The binder covers a face of ribosomal protein bL17 from Pelobacter propionicus that is built mainly of β-strands. Isoleucine, valine and methionine side chains lie exposed there among charged residues, with helices and an acidic stretch at the margins.

The target sequence is: MRHLKSGRRLGRKTSHREAMFRNMVTSLFAHEKITTTDAKAKEIRSVAEKMITLGKRGDLHSTRIAAAFIREKSVVTKLFSTIAPRYKERAGGYTRIIKVGSRNGDAAPMSIIELVEEEFTPKASRA

The binder is an antibody Fv that starts as: VH: QVQLVQSGAEVKKPGASVKVSCKASGYTFTDHAMNWVRQAPRQGLEWMGMIRPGSGGTRYAQKFKDRVTMTRDTSTSTVYMELSSLRSEDTAVYYCARNMVRSSGVLIFDYWGQGTLVTVSS VL: DIVMTQTPLSLSVTPGQPASISCRSSESLGSEDITAQLYWYLHKPGQPPQLLIYLVSFRASGVPDRFSGSGSGTDFTLKISRVEAEDVGVYYCMQEYRSPATFGGGTKVEIK

Predicted structure:
């Protein structure tokens, strides 16, 4: 199973796949939106939201974990000082994936993944 | 039948302020962010900032951050852009432009207003 | 700020012939796994600007398939396979990869 080999977080990581995720998550926080395949957007979403949860914690341990993953120190600073504080009152839902059509050539479904900027409105407001 | 209708042309002196309006119709006003883009004579287009009409939240280009204020009135489906401390180089046509994607900050402008000429002269 | 440079500044085209407009950015607008945030607009005389292409190559609703976009990195192209009279106007590229969003200087397309 391809995903098991490339998706593990234990010490047997695929270096190419991990480098791709680190670069993409770093870019997502740097630019607050990126466009990629739908599959890649969905995969980095969980990593990005975990990083935001670390930023919300804000302690030294959390900072060290985020800094070990994110490629740029300035982006780590942005995550902890600017991005994570936006979501202090949310328990999740920090990112949005927007489908934008299929890429020519391989017809891969493409998506934008972005950080949510608007104030959170609880979905549980149903009667 | 989305329409963005802007207020009329304005002539201002240096140091004054201008407030341009953009009335939206044909869609749910609070679902789409609104942007302001200007074009000075013989120059290209310049993005100034964005407002989310639901929350009123704004994001401004650094160049304009200290002089621009964007607001909205949800009861009239209207956004406003106010630019203060006007200079001759602020002479331009000012456009409102709607984000295509619902509830997104992605800057893809599917509908634009007709433009408002603001002239700053002494 | 990312500078967007368009060439040519103007283009005079016989109806039915192809046209090609280049847009070059001062920095890369994406990476191997990240599609460039690059857009094309048309400003026809007497009308507001209109969206043609988003994310390099996706046609906006209602845009004819004679319009196509391509490119990556710093070099992007808008092609019109057969220019028609309604295609007259000024074409602009735009990026939003880095804030602030910036536009090219425009390319005027005229009919011979």
């Amino acid at each position: 199973m391809r995903h098991l080999k490339s998706g593990r977080r234990l010490g047997r990581k695929t270096s190419h796949r991990e480098a791709m995720f680190r670069n993409m998550v770093t870019s997502l926080f740097a630019h607050e939106k990126i466009t990629t395949t739908d599959a890649k957007a969905k995969e980095i979403r969980s990593v990005a939201e975990k990083m935001i949860t670390l930023g919300k914690r804000g302690d030294l341990h959390s900072t060290r974990i985020a800094a070990a993953f994110i490629r740029e120190k300035s982006v780590v600073t942005k995550l902890f000082s600017t991005i994570a504080p936006r979501y202090k009152e949310r328990a999740g839902g920090y990112t949005r994936i927007i489908k934008v059509g299929s890429r020519n050539g391989d017809a891969a479904p493409m998506s934008i993944i972005e950080l949510v900027e608007e104030e959170f409105t609880p979905k549980a407001s149903r009667a | 039948q989305v329409q963005l209708v802007q207020s009329g042309a304005e002539v201002k002196k240096p140091g004054a302020s201008v407030k341009v309006s953009c009335k939206a119709s044909g869609y749910t006003f609070t679902d789409h962010a609104m942007n302001w883009v200007r074009q000075a004579p013989r120059q290209g287009l310049e993005w100034m900032g964005m407002i989310r009409p639901g929350s009123g939240g704004t994001r401004y280009a650094q160049k304009f951050k200290d002089r621009v204020t964007m607001t909205r009135d949800t009861s009239t489906s209207t956004v406003y852009m106010e630019l203060s401390s006007l200079r001759s180089e602020d002479t331009a046509v000012y456009y409102c432009a709607r984000n295509m994607v619902r509830s997104s900050g992605v800057l893809i402008f599917d509908y634009w207003g007709q433009g408002t000429l603001v002239t700053v002269s002494s | 700020d990312i500078v967007m440079t368009q060439t040519p500044l103007s283009l005079s085209v016989t109806p039915g012939q192809p046209a090609s407009i280049s847009c070059r950015s001062s920095e890369s607008l994406g990476s191997e796994d990240i599609t460039a945030q690059l857009y094309w607009y048309l400003h026809k005389p007497g009308q507001p600007p209109q969206l043609l292409i988003y994310l390099v190559s996706f046609r906006a609703s209602g845009v004819p398939d004679r319009f196509s976009g391509s490119g990556s990195g710093t070099d992007f192209t808008l092609k019109i396979s057969r220019v028609e009279a309604e295609d007259v106007g000024v074409y602009y590229c735009m990026q939003e990869y880095r804030s602030p969003a910036t536009f090219g200087g425009g390319t005027k397309v005229e009919i011979k």

Numbering is sequential along each chain. Binder residues are marked heavy or light, and all others belong to the target. Every structure and effect described here comes from computational prediction of the interface, not from measurement. Each step mutates the incumbent, the best design so far, and is compared with it.

The first step is heavy V101Y, in CDR-H3, where the valine rests against target I98. The variant is a better predicted binder and becomes the incumbent. Tyrosine keeps I98 and reaches V100 and I112 as well, so the gain probably comes from covering more of this hydrophobic patch.

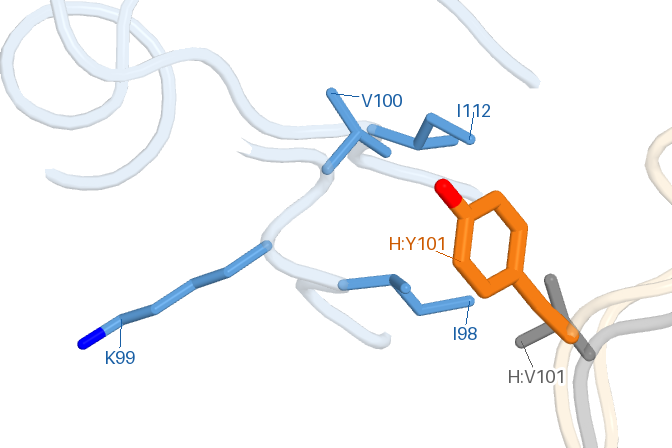
Heavy V101Y with target I98, V100 and I112, showing the old side chain in gray, the new in orange and the target in blue. Each close-up shows one of several predicted models, with close polar atoms joined by dashes; the text counts only contacts that most of the models share.

Heavy S103N replaces a serine whose backbone hydrogen-bonds to R96. Predicted binding is essentially unchanged, and the serine stays. Asparagine makes the same bond, as might be expected of an interaction that uses the main chain.

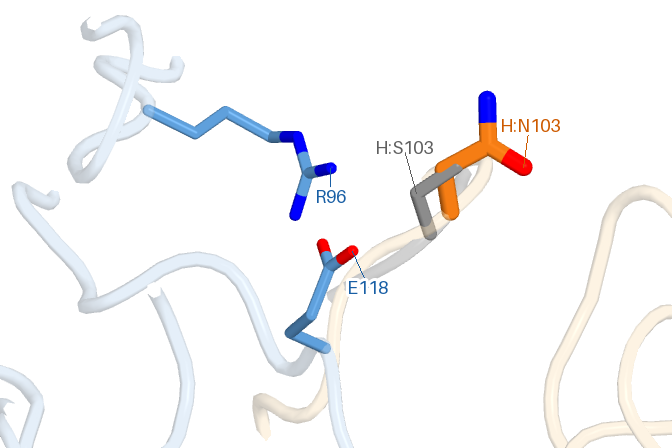
Heavy S103N near target R96 and E118.

The third step combines heavy S55N, heavy G105R and light D33Q. The serine has no steady partner, and the glycine backbone bonds to E114. The aspartate touches M20 and M24, forms a salt bridge with K40 and bonds through its backbone to T36. The set is predicted to be tolerated, without displacing the incumbent. Arginine adds salt bridges to E32 and E117 but approaches the positive R86, glutamine reduces the K40 bridge to a hydrogen bond, and asparagine only grazes the target. Gains and losses may cancel.

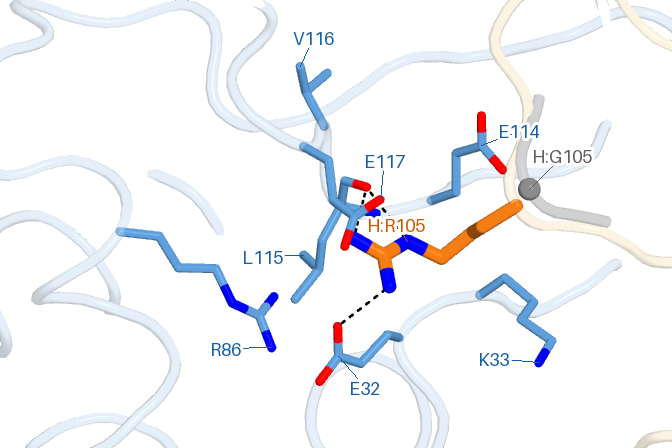
Heavy G105R among target E32, R86, E114 and E117.

Next come heavy G105E, heavy V106Y and light Y97N. The glycine bonds to E114, the valine lies against K33 and I112, and the tyrosine both touches and hydrogen-bonds to H31. Predicted binding is weaker. Glutamate now sits against the similarly charged E117, the new tyrosine adds hydrogen bonds to target I34 and T35, and asparagine holds H31 by the backbone alone. Repulsion, crowding or the reduced contact with H31 could each be responsible.

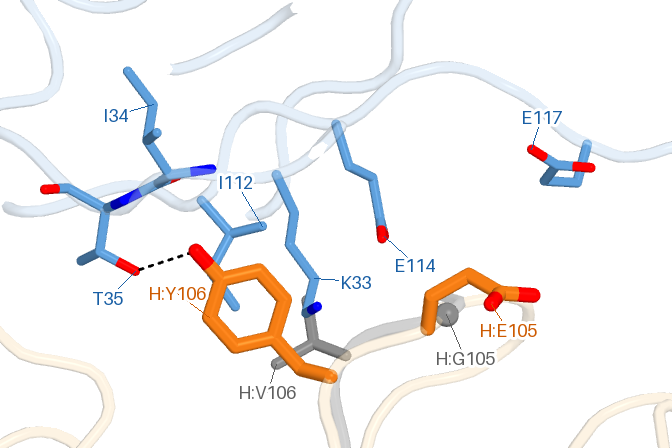
Heavy V106Y and G105E with target K33, I34, T35, I112 and E117.

Light T35V alters a CDR-L1 threonine that lies against target T35 and pairs with it backbone to backbone. The mutation is predicted to be neutral and is not kept. Valine, nearly the same shape, preserves both interactions, which suggests that the hydroxyl contributes little.

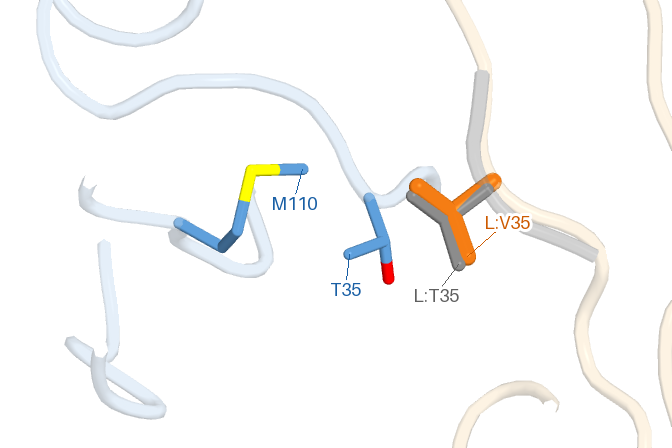
Light T35V beside target T35 and M110.

In the sixth step, heavy V106Q alone replaces the valine that meets K33 and I112. The result is a poorer predicted binder. Glutamine touches the same residues, so its contacts do not explain the loss, although light Y97 gives up a hydrogen bond to H31. A longer, flexible polar chain may fit this site less well than a compact branched one.

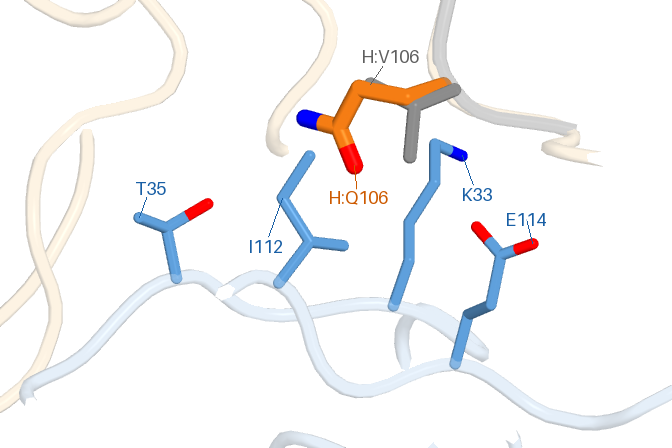
Heavy V106Q with target K33, I112 and E114.

Light D33G removes the side chain that pairs with K40 and touches M20 and M24. Predicted binding holds about level, and the incumbent stands. Only the backbone bond to T36 survives at this position, while heavy S55 picks up contacts with E118. Either the aspartate side chain is worth little, as is common for exposed salt bridges, or adjustments elsewhere make up for it.

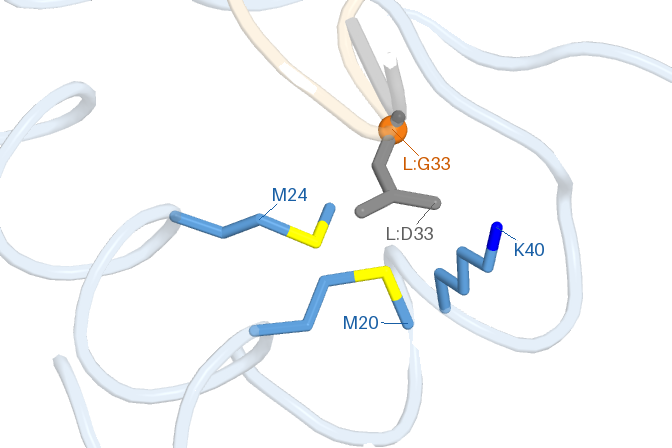
Light D33G near target M20, M24 and K40.

Its neighbor is changed by light I34Y, where the isoleucine nestles against target M24 and I34. This is predicted to destabilize the complex. Tyrosine retains target I34 and hydrogen-bonds to S27 but leaves M24, and light D33 loses its links to M24, T36 and K40. The larger ring seems to disturb the seating of the loop, including a backbone bond that glycine left intact in the previous step.

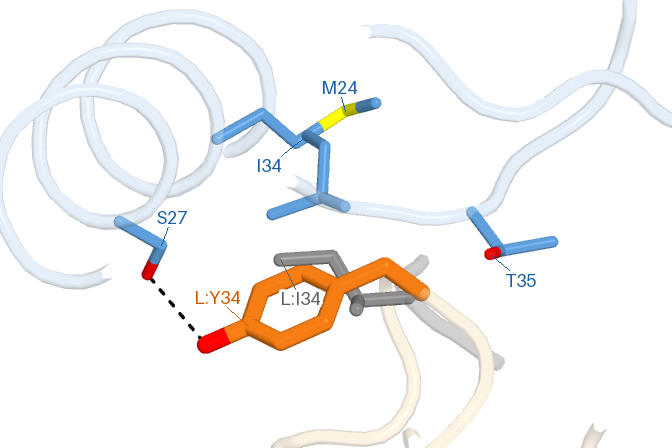
Light I34Y among target M24, S27 and I34.

The ninth step joins heavy R52H, Y101L and S103E. The arginine forms salt bridges with E117 and E118, the tyrosine covers the hydrophobic patch, and the serine backbone bonds to R96. Predicted binding is much weaker. Histidine trades the bridges for a hydrogen bond to E117 and contact with E119 and F120, glutamate keeps the R96 bond, and leucine scarcely reaches I98 and I112. Uncovering the patch is a plausible cause, though the shift toward negative charge beside an acidic stretch may also count.

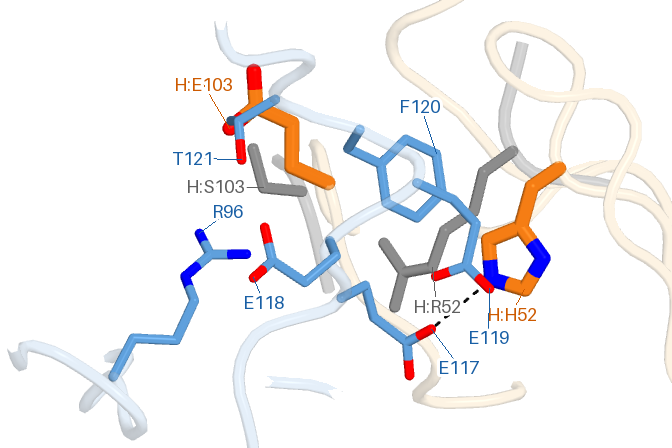
Heavy R52H and S103E with target R96 and E117 through T121.

Heavy Y101V, heavy S104L and light F58W follow. Besides the tyrosine on the patch, they replace a serine hydrogen-bonded to E114 and a phenylalanine lying across V100, G101, S102 and M110. The combination is predicted to be severely damaging. Valine and leucine make only glancing contacts, tryptophan exchanges V100 for R103, and heavy S103 leaves R96 to bond with E114. Undoing the first step probably costs something, and CDR-H3 appears to shift as well, but the shares cannot be separated.

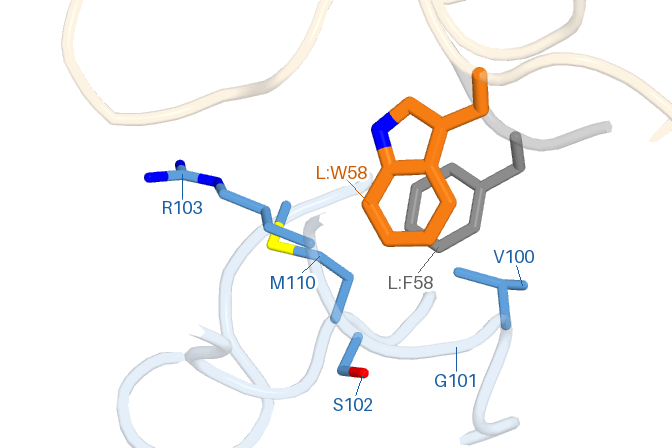
Light F58W over target V100 through R103 and M110.

Heavy V106T returns to the valine against K33 and I112. It is predicted to be tolerated, with no gain to carry forward. Threonine keeps both contacts and adds a hydrogen bond to E114. Set beside glutamine, it suggests that a short, β-branched shape matters more here than a wholly nonpolar surface.

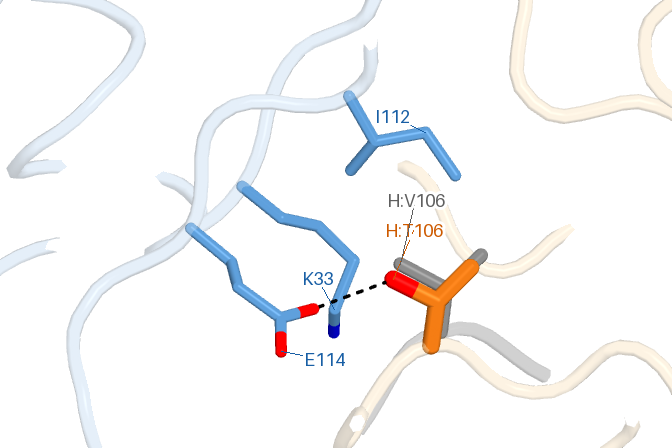
Heavy V106T with target K33, I112 and E114.

The twelfth step makes heavy Y101I, S104E and V106H, changing the residues that cover the patch, bond to E114 and meet K33 and I112, respectively. This variant is a far poorer predicted binder. Histidine keeps the valine's partners, but isoleucine merely brushes I112, and glutamate lies near the negative E117 and E118. The loop's backbone bonds to R96 and E114 also disappear. Lost packing and charge repulsion probably act together.

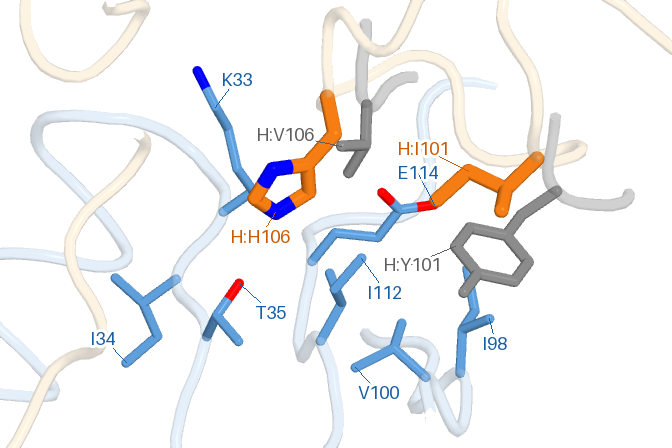
Heavy V106H and Y101I with target K33, I98, V100 and I112.

Heavy R102P, heavy S103G and light Q37H replace an arginine with no steady target contact, the serine bonded to R96 and a glutamine resting on K33. They are predicted to be slightly advantageous, and all three pass into the incumbent. Histidine adds contact with target I34 and a hydrogen bond to target T35, glycine keeps the R96 bond, and proline finds no lasting partner. The benefit could come from the histidine's contacts or from proline and glycine favoring the bound turn of the loop.

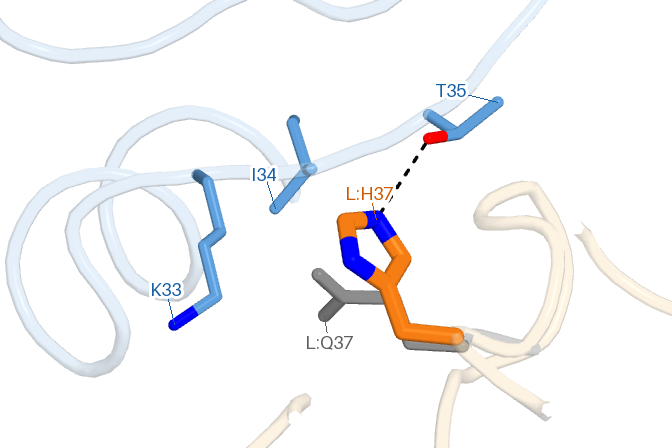
Light Q37H beside target K33, I34 and T35.

The fourteenth step brings heavy Y101N, heavy G105R and light F58Q. The tyrosine covers the patch, the glycine bonds to E114, and the phenylalanine spans V100 through R103 and M110. Predicted binding is about the same, so the incumbent remains. Much of the packing at both aromatic positions goes, while glutamine bonds to the S102 backbone and arginine again bridges E32 and E117. These polar gains may offset the lost rings, although the arginine's effect is not isolated.

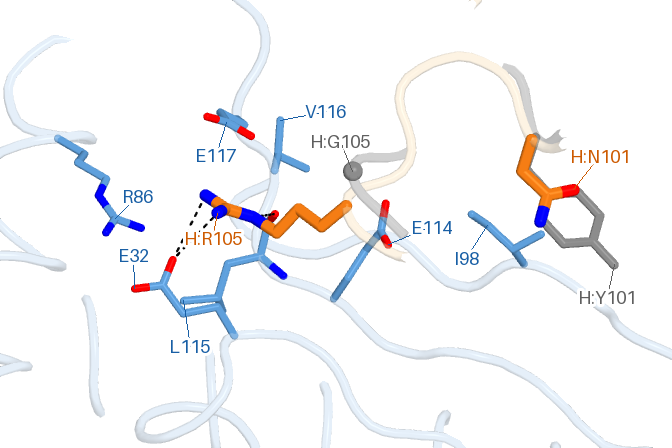
Heavy G105R and Y101N with target E32, R86, I98 and E117.

Heavy R52Y, heavy G103Y and light Y97L change the arginine paired with E117, the glycine bonded to R96 and the tyrosine on H31. Together they are predicted to stabilize the complex slightly, and the variant becomes the incumbent. Heavy Y52 hydrogen-bonds to E117 and lies against E119 and F120. Heavy Y103 also meets F120 while keeping the R96 bond, and light L97 touches H31 without the former backbone bond. Aromatic packing around F120 may outweigh the lost salt bridge.

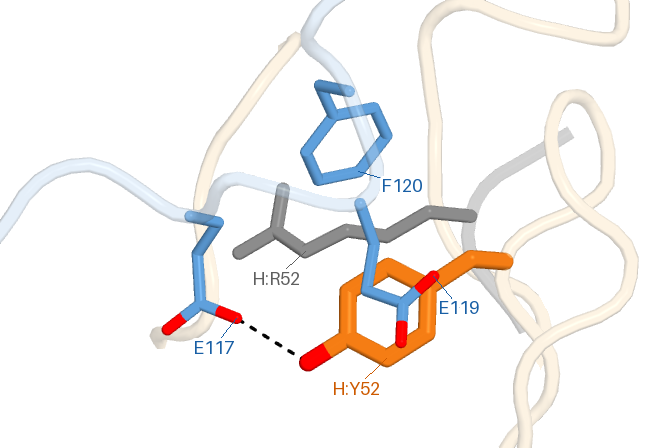
Heavy R52Y with target E117, E119 and F120.

The sixteenth step combines heavy Y103D, light D33G and light F58Y. The tyrosine contacts R96 and F120, the aspartate M20, T36 and K40, and the phenylalanine V100 through R103 and M110. The set is predicted to be damaging. The new aspartate keeps the same partners and the new tyrosine adds a bond to the G101 backbone, but glycine retains only T36, and heavy S55 loses a hydrogen bond to E119. Since light D33G alone is neutral in an earlier background, suspicion falls on the added negative charge near the acidic stretch, though the new hydroxyl may also carry a cost.

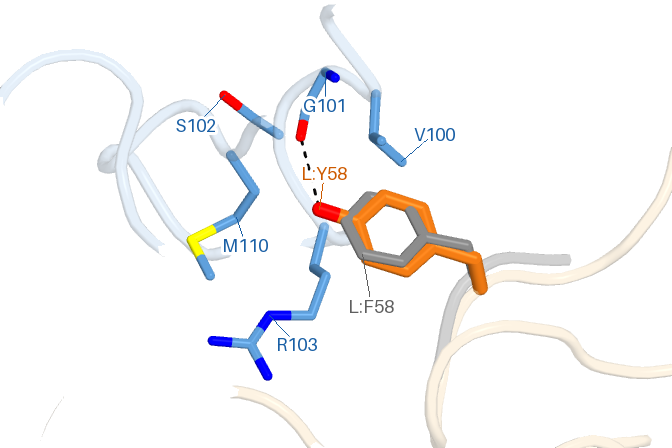
Light F58Y over target V100 through R103 and M110.

Heavy S55K, light I34L and light L55Y replace the serine bonded to E119, the isoleucine against target M24 and I34, and a leucine against target T35, V100 and I112. Predicted binding is far weaker, and the antibody docks differently. Lysine has no steady partner, the new leucine lands on K99 and G101, and tyrosine occupies I98, V100 and I112. That ring may compete with heavy Y101 for the patch, but the changed pose prevents assigning a single cause.

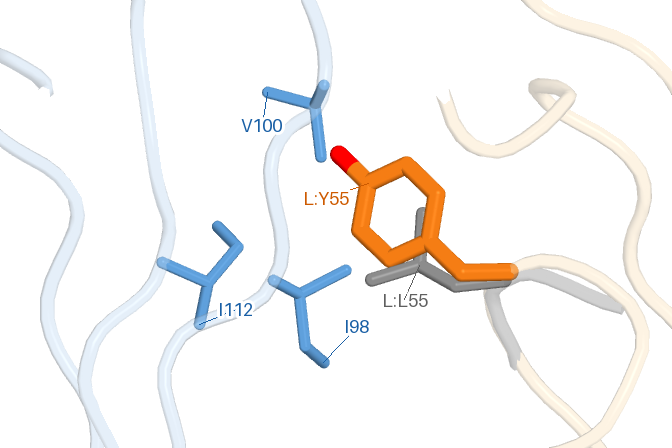
Light L55Y with target I98, V100 and I112, the old binder superimposed on the new pose.

The best design overall is the incumbent from the fifteenth step, a far better predicted binder than the start. It carries heavy R52Y, V101Y, R102P and S103Y with light Q37H and Y97L, and its interface is modelled with confidence.

Its sequence is: VH: QVQLVQSGAEVKKPGASVKVSCKASGYTFTDHAMNWVRQAPRQGLEWMGMIYPGSGGTRYAQKFKDRVTMTRDTSTSTVYMELSSLRSEDTAVYYCARNMYPYSGVLIFDYWGQGTLVTVSS VL: DIVMTQTPLSLSVTPGQPASISCRSSESLGSEDITAHLYWYLHKPGQPPQLLIYLVSFRASGVPDRFSGSGSGTDFTLKISRVEAEDVGVYYCMQELRSPATFGGGTKVEIK

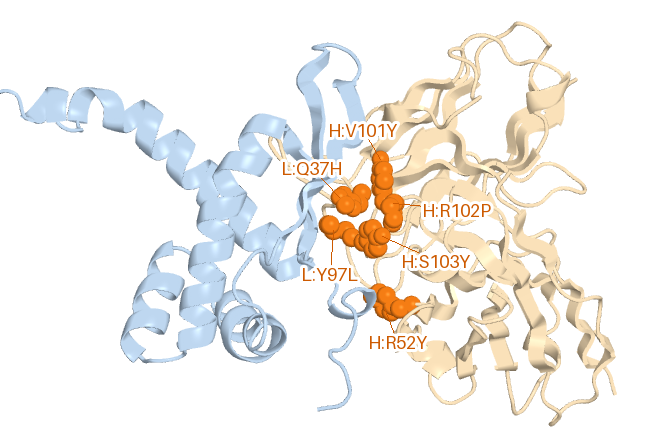
The final complex, with the target pale blue, the binder pale orange and side chains that differ from the start as orange spheres.

On this target, the predictions favor a tyrosine at heavy 101 over the patch around I98 and I112, a compact β-branched residue at heavy 106, and isoleucine rather than a bulky ring at light 34. With less certainty, because the mutations come in groups, they favor tyrosines at heavy 52 and 103 around F120, serine at heavy 104 facing E114, histidine at light 37 and leucine at light 55. Backbone hydrogen bonds run beneath this packing, from CDR-H3 to R96 and E114 and from CDR-L1 to target T35 and T36. The side chains at light 33 and 35 have some freedom while those bonds hold.

The predictions generally disfavor shrinking heavy 101 without compensating contacts, enlarging heavy 106, and placing acidic residues at heavy 103 to 105, near the target's glutamates. An extra hydrogen bond or salt bridge is no assurance of stronger predicted binding, least of all when it unseats a loop.